User: The target is the DUF1018 domain-containing protein from Helicobacter, and the binder is a nanobody, with each chain numbered sequentially from its first residue.
Target sequence: MQKLTPIQELERKRLIAGIHIKKEELGMAEIQYRDLLWARYKVESSKELNLKDLRDFANYLGFFPKKAIQKPNEVGGATDAQIQTILKAYKVVAEDKSELGLRKFIKRIVGRLPLYLESLSLIEAQKVIIGLKKWQENKKD
Starting nanobody, the first baseline: QVQLVESGGGLVQPGRSLRLSCAASGYKLRYYTTAWYRQAPGKQRELVASIDLFGTINYADSVKGRFTISRDNGKNTVYLQMNSLKPEDTAVYYCNVVSFDYWGQGTQVTVSS

Computed backbone of the complex, before any changes:
């Protein structure tokens, strides 16, 4: 058993809690969550992960300890209309028309890389839309 | 509740057709890249077809003109229509959502006389 420093133990607890928050936000059933853990790490519980793998799993699920717990001041997440607007606008302006390209752009605007596009907040999605509109305007000029 | 379920495999004669389905729950497939992969015994898993969130489709050269990938957003399902099947298409076919690194159990396709 590897001993963690008190700071590392607090990080571990926060990461485990954050992973479970993301599991609930993503609507994962327990069996699907366990299958994901097994497929990726060969464990059945996030509590079996070492600190390195906890950080990786949290990042994979879109939980960023300093930002993933910070909720926007709006109720609910980004709307389907906002997400569709983002996809259409990105396809028009971007040279790299890939999912990775879109995710990198979103990270640049909102400061995090969400696993699911539906997990963007209403405010975050609006910021991305505004950023895409400005990009499109700059390309025309 | 994220789940991928492949179906539609079977044993068919060369020249026949099969339609594979990949049904998802817990998220909307239209917002992600979904790919079909296949793995024949003793070989590495290979990409067959993909459809991304923008509607862009890619095929392996070996299946172009014979296979068609499509997405039904209402049923949250991605399909692989496989026409003019050949013995070399025999494999376990897997549905994968690239961003999540999720794999189903696979569905067996066997093309034999």
């Amino acid at each position: 058993m590897q001993k963690l420093t008190p700071i590392q133990e607090l990080e571990r607890k926060r990461l485990i809690a954050g992973i479970h928050i993301k599991k609930e936000e993503l609507g994962m059933a327990e069996i699907q969550y366990r299958d994901l853990l097994w497929a990726r790490y060969k464990v059945e519980s996030s509590k079996e992960l070492n600190l390195k793998d906890l950080r990786d799993f949290a990042n994979y699920l879109g939980f960023f300890p300093k930002k993933a717990i910070q909720k926007p001041n709006e109720v609910g997440g980004a709307t389907d209309a906002q997400i569709q607007t983002i996809l259409k606008a990105y396809k028009v302006v971007a040279e790299d028309k890939s999912e990775l390209g879109l995710r990198k752009f979103i990270k640049r605007i909102v400061g995090r890389l969400p696993l699911y596009l539906e997990s963007l907040s209403l405010i975050e999605a609006q910021k991305v839309i505004i950023g895409l509109k400005k990009w499109q305007e700059n390309k025309k000029d | 509740q994220v789940q991928l379920v492949e179906s539609g495999g079977g044993l068919v004669q060369p020249g026949r057709s099969l339609r594979l389905s990949c049904a998802a729950s817990g998220y909307k497939l239209r917002y992600y890249t979904t790919a079909w992969y296949r793995q024949a015994p003793g070989k590495q898993r290979e990409l067959v077809a993909s459809i991304d969130l923008f509607g862009t489709i890619n095929y392996a050269d070996s299946v172009k003109g014979r296979f068609t990938i499509s997405r039904d957003n209402g049923k949250n399902t991605v399909y692989l229509q496989m026409n003019s099947l050949k013995p070399e298409d025999t494999a376990v076919y897997y549905c994968n959502v690239v961003s999540f690194d999720y794999w189903g159990q696979g569905t067996q396709v066997t093309v034999s006389s």
Structures and effects here are all computed, not measured: each effect rests on how a structure prediction model scores the interface. The first mutant carries one mutation in CDR2, F54->Y. Does it leave the nanobody binding the target better or worse than the baseline?

Expert: Neither; predicted binding looks about equal, so the baseline stays as it is. In the baseline, F54 packs against target L87, Y90, K91, K97, S98 and L102, and its backbone hydrogen-bonds to target K91. In the mutant, Y54 keeps only L87, K91 and K97 as packing partners, but its side chain gains a hydrogen bond to the backbone of K97. The pose also shifts. A plausible reading is that the new polar contact roughly pays for the lost packing, since tyrosine keeps the aromatic ring and adds a hydroxyl.

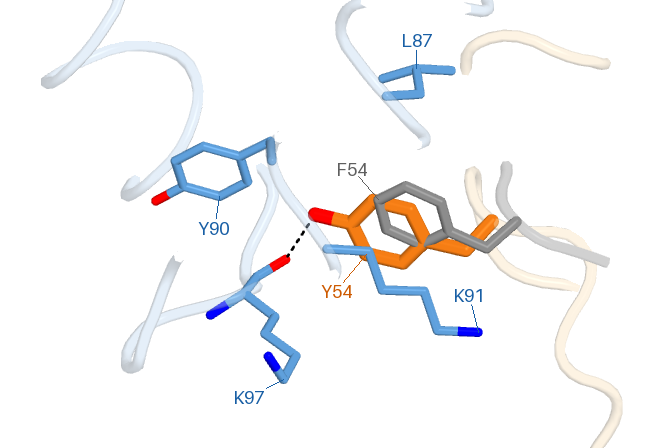
Close-up of F54->Y, with the old side chain gray, the new one orange, and target residues L87, Y90, K91 and K97 blue. The close-ups each come from a single predicted structure, whose polar contacts are dashed; the description keeps to bonds found in a majority of the models.

User: Next, a double mutant of that same starting design: Y27->D in CDR1 and Y102->Q in CDR3. Up, down, or flat for binding?

Expert: Down, by prediction, and the baseline is unchanged. Y27 packs on target Y116 in the baseline, while Y102 has no steady contact with the target. The mutant's pose is too uncertain to say what D27 or Q102 touches. Aspartate is small and charged where tyrosine offered an aromatic face to another tyrosine, so losing that packing may be the cause. The two mutations came together, though, so this mutant alone can't separate them.

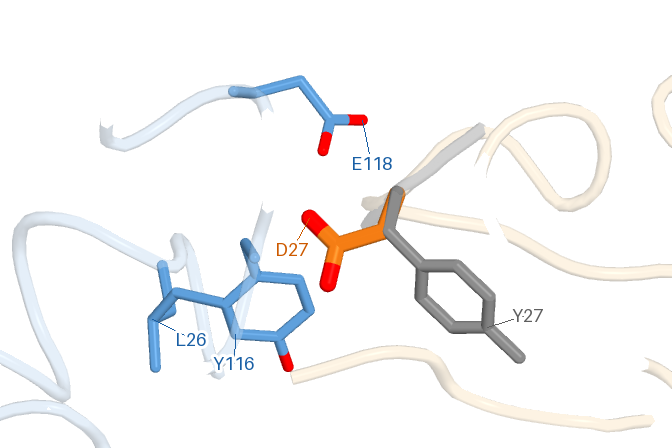
Close-up of Y27->D, with target residues L26, Y116 and E118 drawn.

User: Now four mutations at once on the starting design: F54->Y and T56->E in CDR2, with V98->P and S99->T in CDR3. Do they compromise binding?

Expert: They don't; they are predicted to strengthen it, and all four carry forward into a new baseline. Y54 again swaps some packing for a hydrogen bond to the backbone of target K97. T56 had no steady target contact, whereas E56 forms a salt bridge with target K91. T99 keeps the hydrogen bond that S99 made to target E99 and also packs against it. P98, like V98, has no steady contact.

Elsewhere the binder's Y102 gains a hydrogen bond to target Y116, while K28 gives up its salt bridge with target D80 and packs on E118 instead. The opposite charges of E56 and K91 are a likely contributor, but the gain belongs to the set: only F54->Y has been seen alone, and it looked neutral.

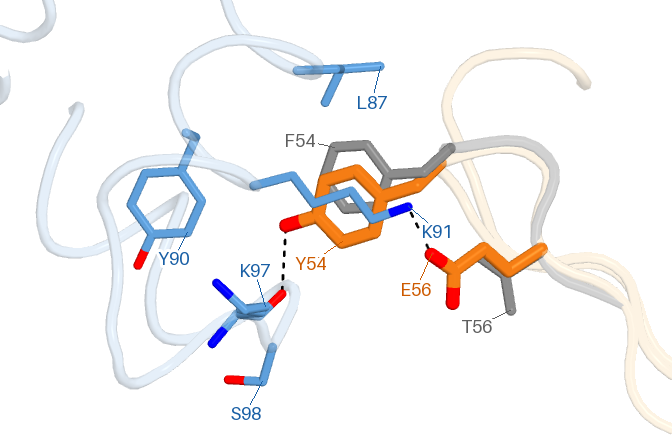
Close-up of F54->Y and T56->E, with target residues L87, Y90, K91, K97 and S98 drawn.

User: On this new baseline, take two CDR1 mutations, Y27->K and Y31->R. Is the nanobody likely to become stickier toward the target?

Expert: No, likely far less sticky, so the baseline holds. Y27 packs on target Y116. Y31 hydrogen-bonds to target D80 and packs on D80, I83 and E118. Neither replacement can be placed with confidence. Lysine and arginine could in principle suit the acidic D80 and E118, but both lack tyrosine's aromatic ring, and that loss may matter more here. Which of the two does the greater harm is unresolved.

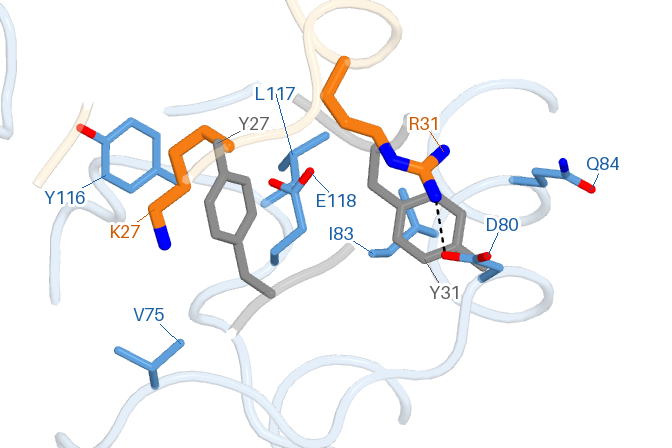
Close-up of Y27->K and Y31->R, with target residues V75, D80, I83, Q84, Y116, L117 and E118 drawn.

User: Same baseline, with L53->A in CDR2 and F100->I in CDR3. Does that bind better or worse than the baseline?

Expert: Better, in the model's estimate, and both mutations join the baseline. L53 packs on target L87 and E99; the smaller A53 keeps only L87. I100 still packs on target L115 and Y116, as F100 did.

The pose shifts, and other residues profit: V2, in the framework, now packs on target Y116, while T99 packs on P6 and pairs backbone to backbone with I7. In exchange, K28 loses its packing on E118, and Y54 loses its contacts with K97. Perhaps the smaller side chains let the nanobody settle differently, but the pair was tested together, so neither gets sole credit.

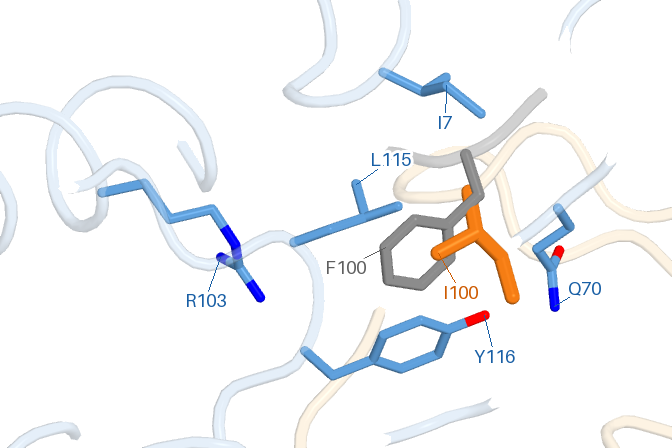
Close-up of F100->I, with target residues I7, Q70, R103, L115 and Y116 drawn.

User: From that improved baseline, R30->S in CDR1 and D101->N in CDR3. Up, down, or flat?

Expert: Down, and by a large predicted margin; the baseline stays. R30 forms a salt bridge with target D80, while S30 has only faint contact with Q84 and L87. D101 sits lightly against target I7, and N101 packs on Q8 instead. K28 takes up a salt bridge with D80, yet the CDR3 contacts suffer: T99 loses P6 and its backbone pairing with I7, and I100 loses L115. Serine is short and uncharged, so it can't replace arginine's charge pairing, which probably contributes. The share due to D101->N is unknown.

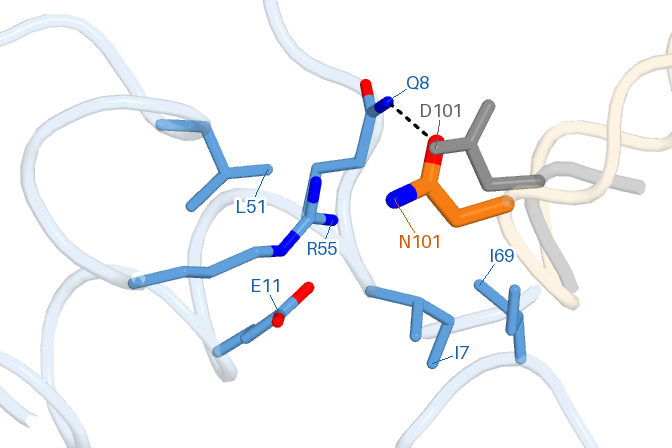
Close-up of D101->N, with target residues I7, Q8, E11, L51, R55 and I69 drawn.

User: R30 again, this time R30->N, together with T99->Y in CDR3. Is binding compromised?

Expert: Yes, severely, according to the prediction, so neither mutation is kept. N30 loses the salt bridge to target D80 and only grazes Q84. T99 packs on target P6 and E99, hydrogen-bonds to E99, and pairs through its backbone with I7. Y99 instead packs on E99, L100, R103 and L115, without those hydrogen bonds. V2 also loses target Y116. Tyrosine is much bulkier than threonine, which may explain why the loop sits differently, but the lost charge at position 30 is tangled up with it.

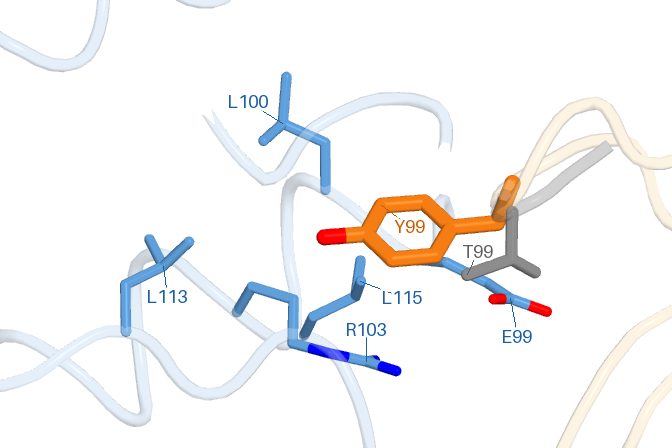
Close-up of T99->Y, with target residues E99, L100, R103, L113 and L115 drawn.

User: A single mutation next, G26->R in CDR1, on the same baseline. Is the nanobody likely to be stickier?

Expert: No, it is expected to be far less sticky, and the baseline is untouched. G26 hydrogen-bonds through its backbone to target N73. R26 loses that bond and only brushes N73 and E118. V2's packing on target Y116 goes too, although T33 gains a hydrogen bond to E99. Glycine has no side chain, so a long, charged one probably disturbs a spot where the backbone itself was making the contact.

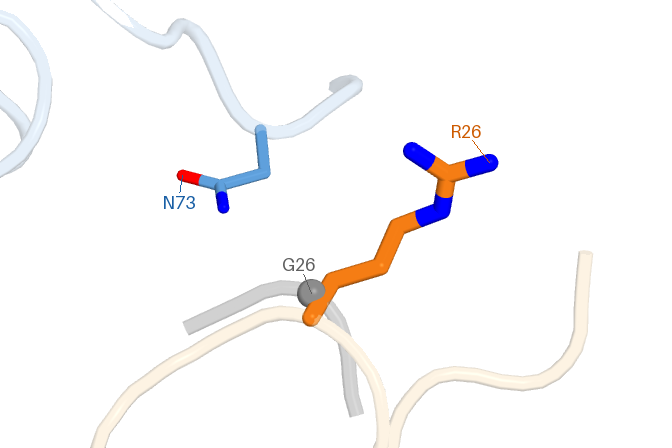
Close-up of G26->R, with target residue N73 drawn.

User: Position 99 by itself now: T99->V. Better or worse than the baseline?

Expert: Worse, and far worse by prediction; threonine stays. V99 still packs on target E99 and adds R103, but it loses the hydrogen bond to E99, the packing on P6 and the backbone pairing with I7. A new hydrogen bond from T33 to E99 doesn't rescue it. Valine is close to threonine in size but has no hydroxyl, so the missing polar group is the likeliest culprit.

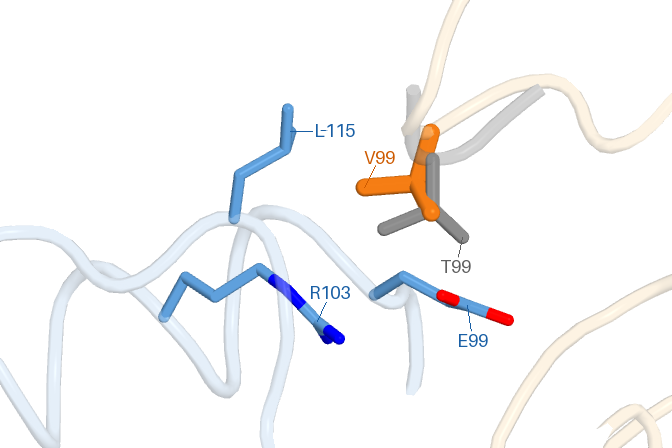
Close-up of T99->V, with target residues E99, R103 and L115 drawn.

User: And Y27 by itself: Y27->G in CDR1. Up, down, or flat?

Expert: Down, with a large predicted loss, so Y27 remains in the baseline. Its packing on target Y116 disappears, and G27 has only a slight touch on E118. Two other contacts vanish as well: G26's backbone bond to target N73 and T99's backbone pairing with I7. T33 and T99 pick up small compensations at E99 and R103. Since glycine offers no side chain to cover Y116, this single mutation supports the idea that the aromatic ring at 27 matters.

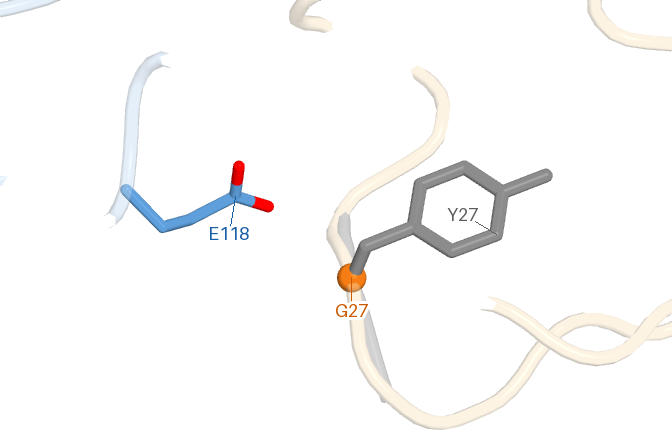
Close-up of Y27->G, with target residue E118 drawn.

User: What about Y32->K with T33->F, both in CDR1? Do they compromise binding?

Expert: Yes, the forecast is a heavy loss, and the baseline keeps both original residues. Y32 packs on target Y116 and E118, and its side chain hydrogen-bonds to E118 and to the backbone of L117. T33 hydrogen-bonds to target E99 through its backbone. The mutant has no reliable pose, so its new contacts can't be read. Lysine lacks the aromatic ring and phenylalanine is far larger than threonine; either could hurt, and the pair doesn't say which does.

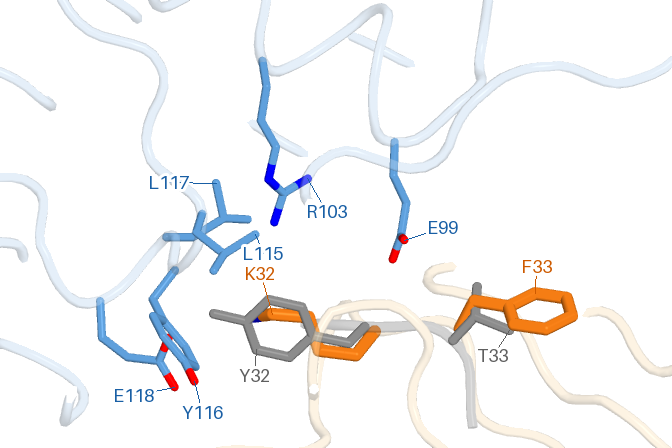
Close-up of Y32->K and T33->F, with target residues E99, R103, L115, Y116, L117 and E118 drawn.

User: Try a gentler change there, T33->S, along with I100->F, which restores the starting residue in CDR3. Likely stickier?

Expert: No, likely much less sticky, so T33 and I100 stay. The direct contacts look healthy: S33 keeps the backbone hydrogen bond to target E99 and adds one from its side chain, and F100 still packs on L115 and Y116. Y54 and E56 even gain contacts with K97 and K91. What disappears is G26's backbone bond to target N73 and T99's backbone pairing with I7. Those losses may contribute, but the contacts don't fully account for so large a drop.

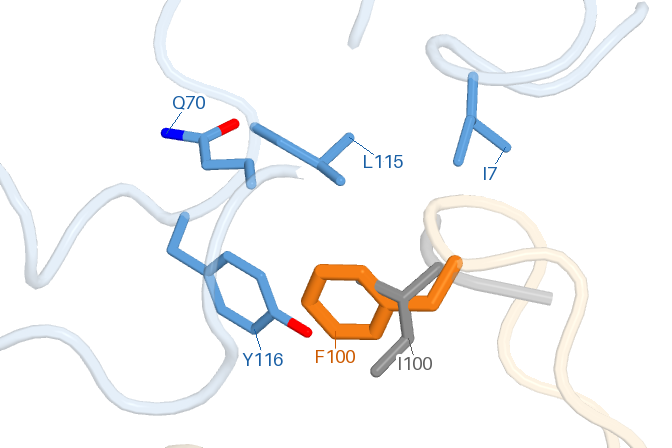
Close-up of I100->F, with target residues I7, Q70, L115 and Y116 drawn.

User: Then Y31->I in CDR1 with I100->T in CDR3. Better or worse?

Expert: Far worse, as modelled, and the baseline stands. Y31 hydrogen-bonds to target D80 and packs on I83, L117 and E118; I100 packs on L115 and Y116. No trustworthy pose shows what replaces these. Isoleucine can't make tyrosine's side-chain hydrogen bond, and threonine is less greasy than isoleucine against L115, so both swaps are plausible causes, not separable here.

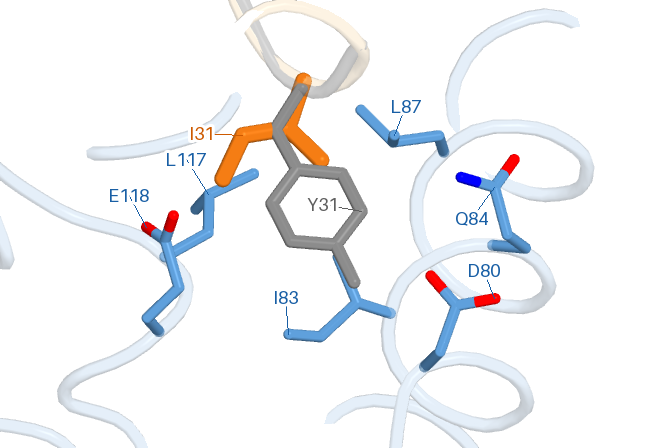
Close-up of Y31->I, with target residues D80, I83, Q84, L87, L117 and E118 drawn.

User: Y102->Q appeared earlier beside Y27->D. On the current baseline, alone, is it up, down, or flat?

Expert: Up, by prediction, and Q102 enters the baseline. Neither Y102 nor Q102 has a steady contact with the target here; the only listed gain is R30 packing on target Q84 while keeping its place near D80. That is thin evidence, and the contacts don't really explain the improvement. It does suggest that Y27->D was the damaging half of the earlier pair, though the two tests used different baselines.

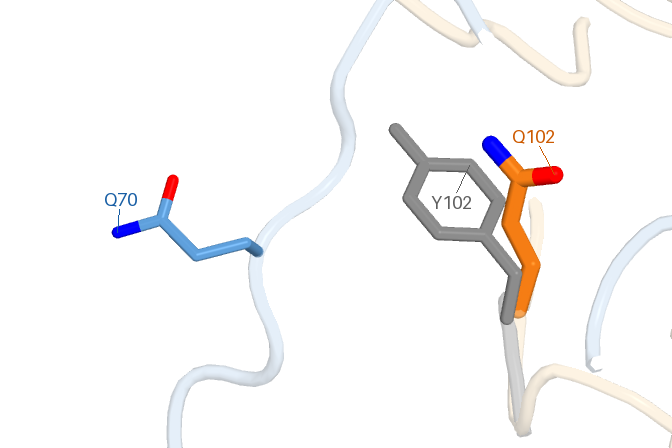
Close-up of Y102->Q, with target residue Q70 drawn.

User: With Q102 in place, four mutations: Y31->V and Y32->F in CDR1, A53->L and Y54->P in CDR2. Is binding compromised?

Expert: Yes, badly, the prediction says, and none is adopted. Y31 and Y32 supply hydrogen bonds to target D80, E118 and the backbone of L117, besides packing around I83, Y116 and E118. A53 packs on L87, and Y54 on L87 and K91. The mutant's pose is too unsure to trace. Valine and phenylalanine both lack the tyrosine hydroxyl, a probable part of the loss, but four simultaneous changes leave the blame shared.

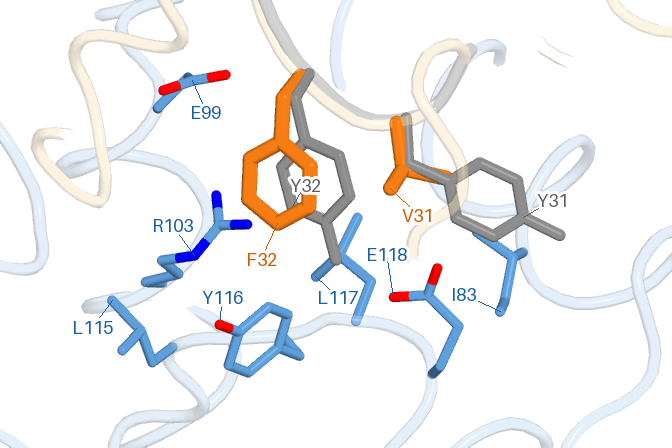
Close-up of Y31->V and Y32->F, with target residues I83, E99, R103, L115, Y116, L117 and E118 drawn.

User: Another four on the same baseline: Y27->N and R30->Y in CDR1, Y54->D in CDR2, P98->S in CDR3. Stickier?

Expert: No, likely far less sticky; the baseline is unchanged. At stake are Y27's packing on target Y116, R30's salt bridge with D80 and packing on Q84, and Y54's packing on L87 and K91. P98 only skims T5 and I7. The new contacts can't be placed confidently. Losing arginine's positive charge beside D80 is one likely cost, but no single mutation can be held responsible.

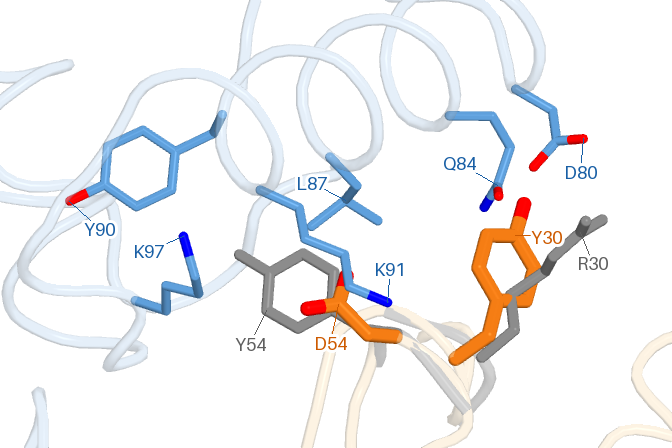
Close-up of R30->Y and Y54->D, with target residues D80, Q84, L87, Y90, K91 and K97 drawn.

User: And K28->N and Y32->W in CDR1 with P98->E and I100->V in CDR3: better or worse than the baseline?

Expert: Worse again, with a large predicted drop. K28 forms a salt bridge with target D80 and hydrogen-bonds through its backbone to E118. Y32 packs on Y116 and E118 and hydrogen-bonds to E118 and the backbone of L117. I100 packs on L115 and Y116, while P98 makes only light contact. The mutant gives no dependable pose. Asparagine has no charge to offer D80, which could account for some of the loss; the rest can't be divided among the four.

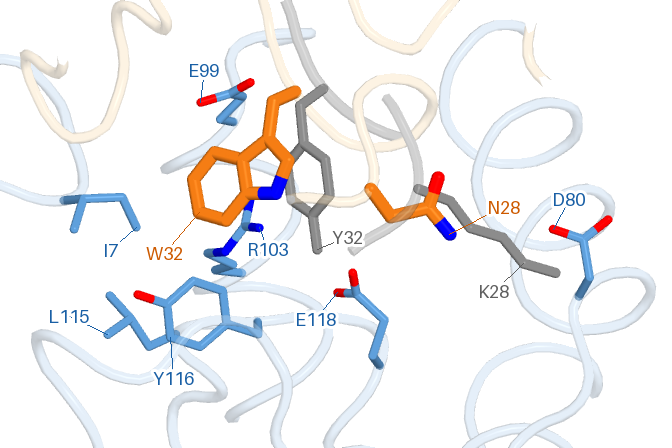
Close-up of K28->N and Y32->W, with target residues I7, D80, E99, R103, L115, Y116 and E118 drawn.

User: Which design comes out best overall, and how does it differ from the start?

Expert: The baseline holding Q102 does. It carries L53->A, F54->Y, T56->E, V98->P, S99->T, F100->I and Y102->Q, and is predicted to bind far better than the starting design, with moderate confidence in its modelled interface.
Final nanobody: QVQLVESGGGLVQPGRSLRLSCAASGYKLRYYTTAWYRQAPGKQRELVASIDAYGEINYADSVKGRFTISRDNGKNTVYLQMNSLKPEDTAVYYCNVPTIDQWGQGTQVTVSS

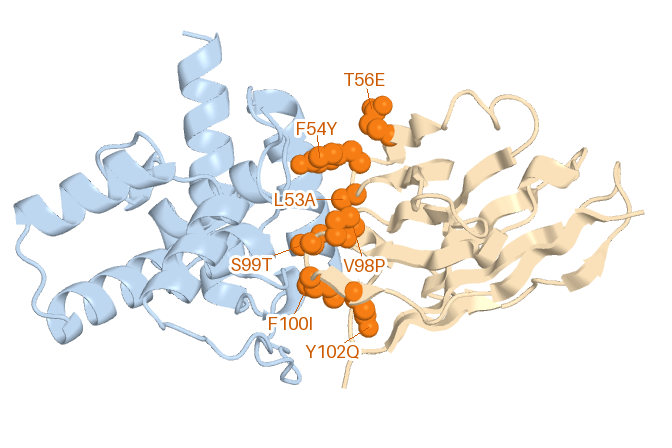
The whole final complex, with the target pale blue, the binder pale orange, and the side chains that differ from the start shown as orange spheres.

User: So what does this target want from a binder?

Expert: The predictions favor an aromatic, hydrogen-bonding CDR1 with positive charge. Y27 should stay aromatic to cover target Y116: aspartate, lysine, glycine and asparagine all fared worse there, glycine on its own. Y31 and Y32 are best kept as tyrosines near D80, I83, Y116 and E118, though their replacements were always tested in company. R30 and K28 suit the acidic D80, with the same caution. G26 is best left without a side chain, since arginine alone was costly.

In CDR2, a small A53 against L87, Y54 beside L87 and K91, and an acidic E56 facing K91 all belong to the best design, but their separate shares are unknown.

In CDR3, position 99 wants a small side chain with a hydroxyl: T99 meets E99, P6 and I7, and valine alone was much worse. I100 fits against L115 and Y116; phenylalanine, threonine and valine each appeared in poorer mutants, always with other changes. Q102 helps for reasons the contacts don't show.

What to avoid, then, is stripping the aromatic ring from 27, the hydroxyl from 99, or the positive charge facing D80, and stacking several changes onto contact residues at once, which leaves any loss hard to trace.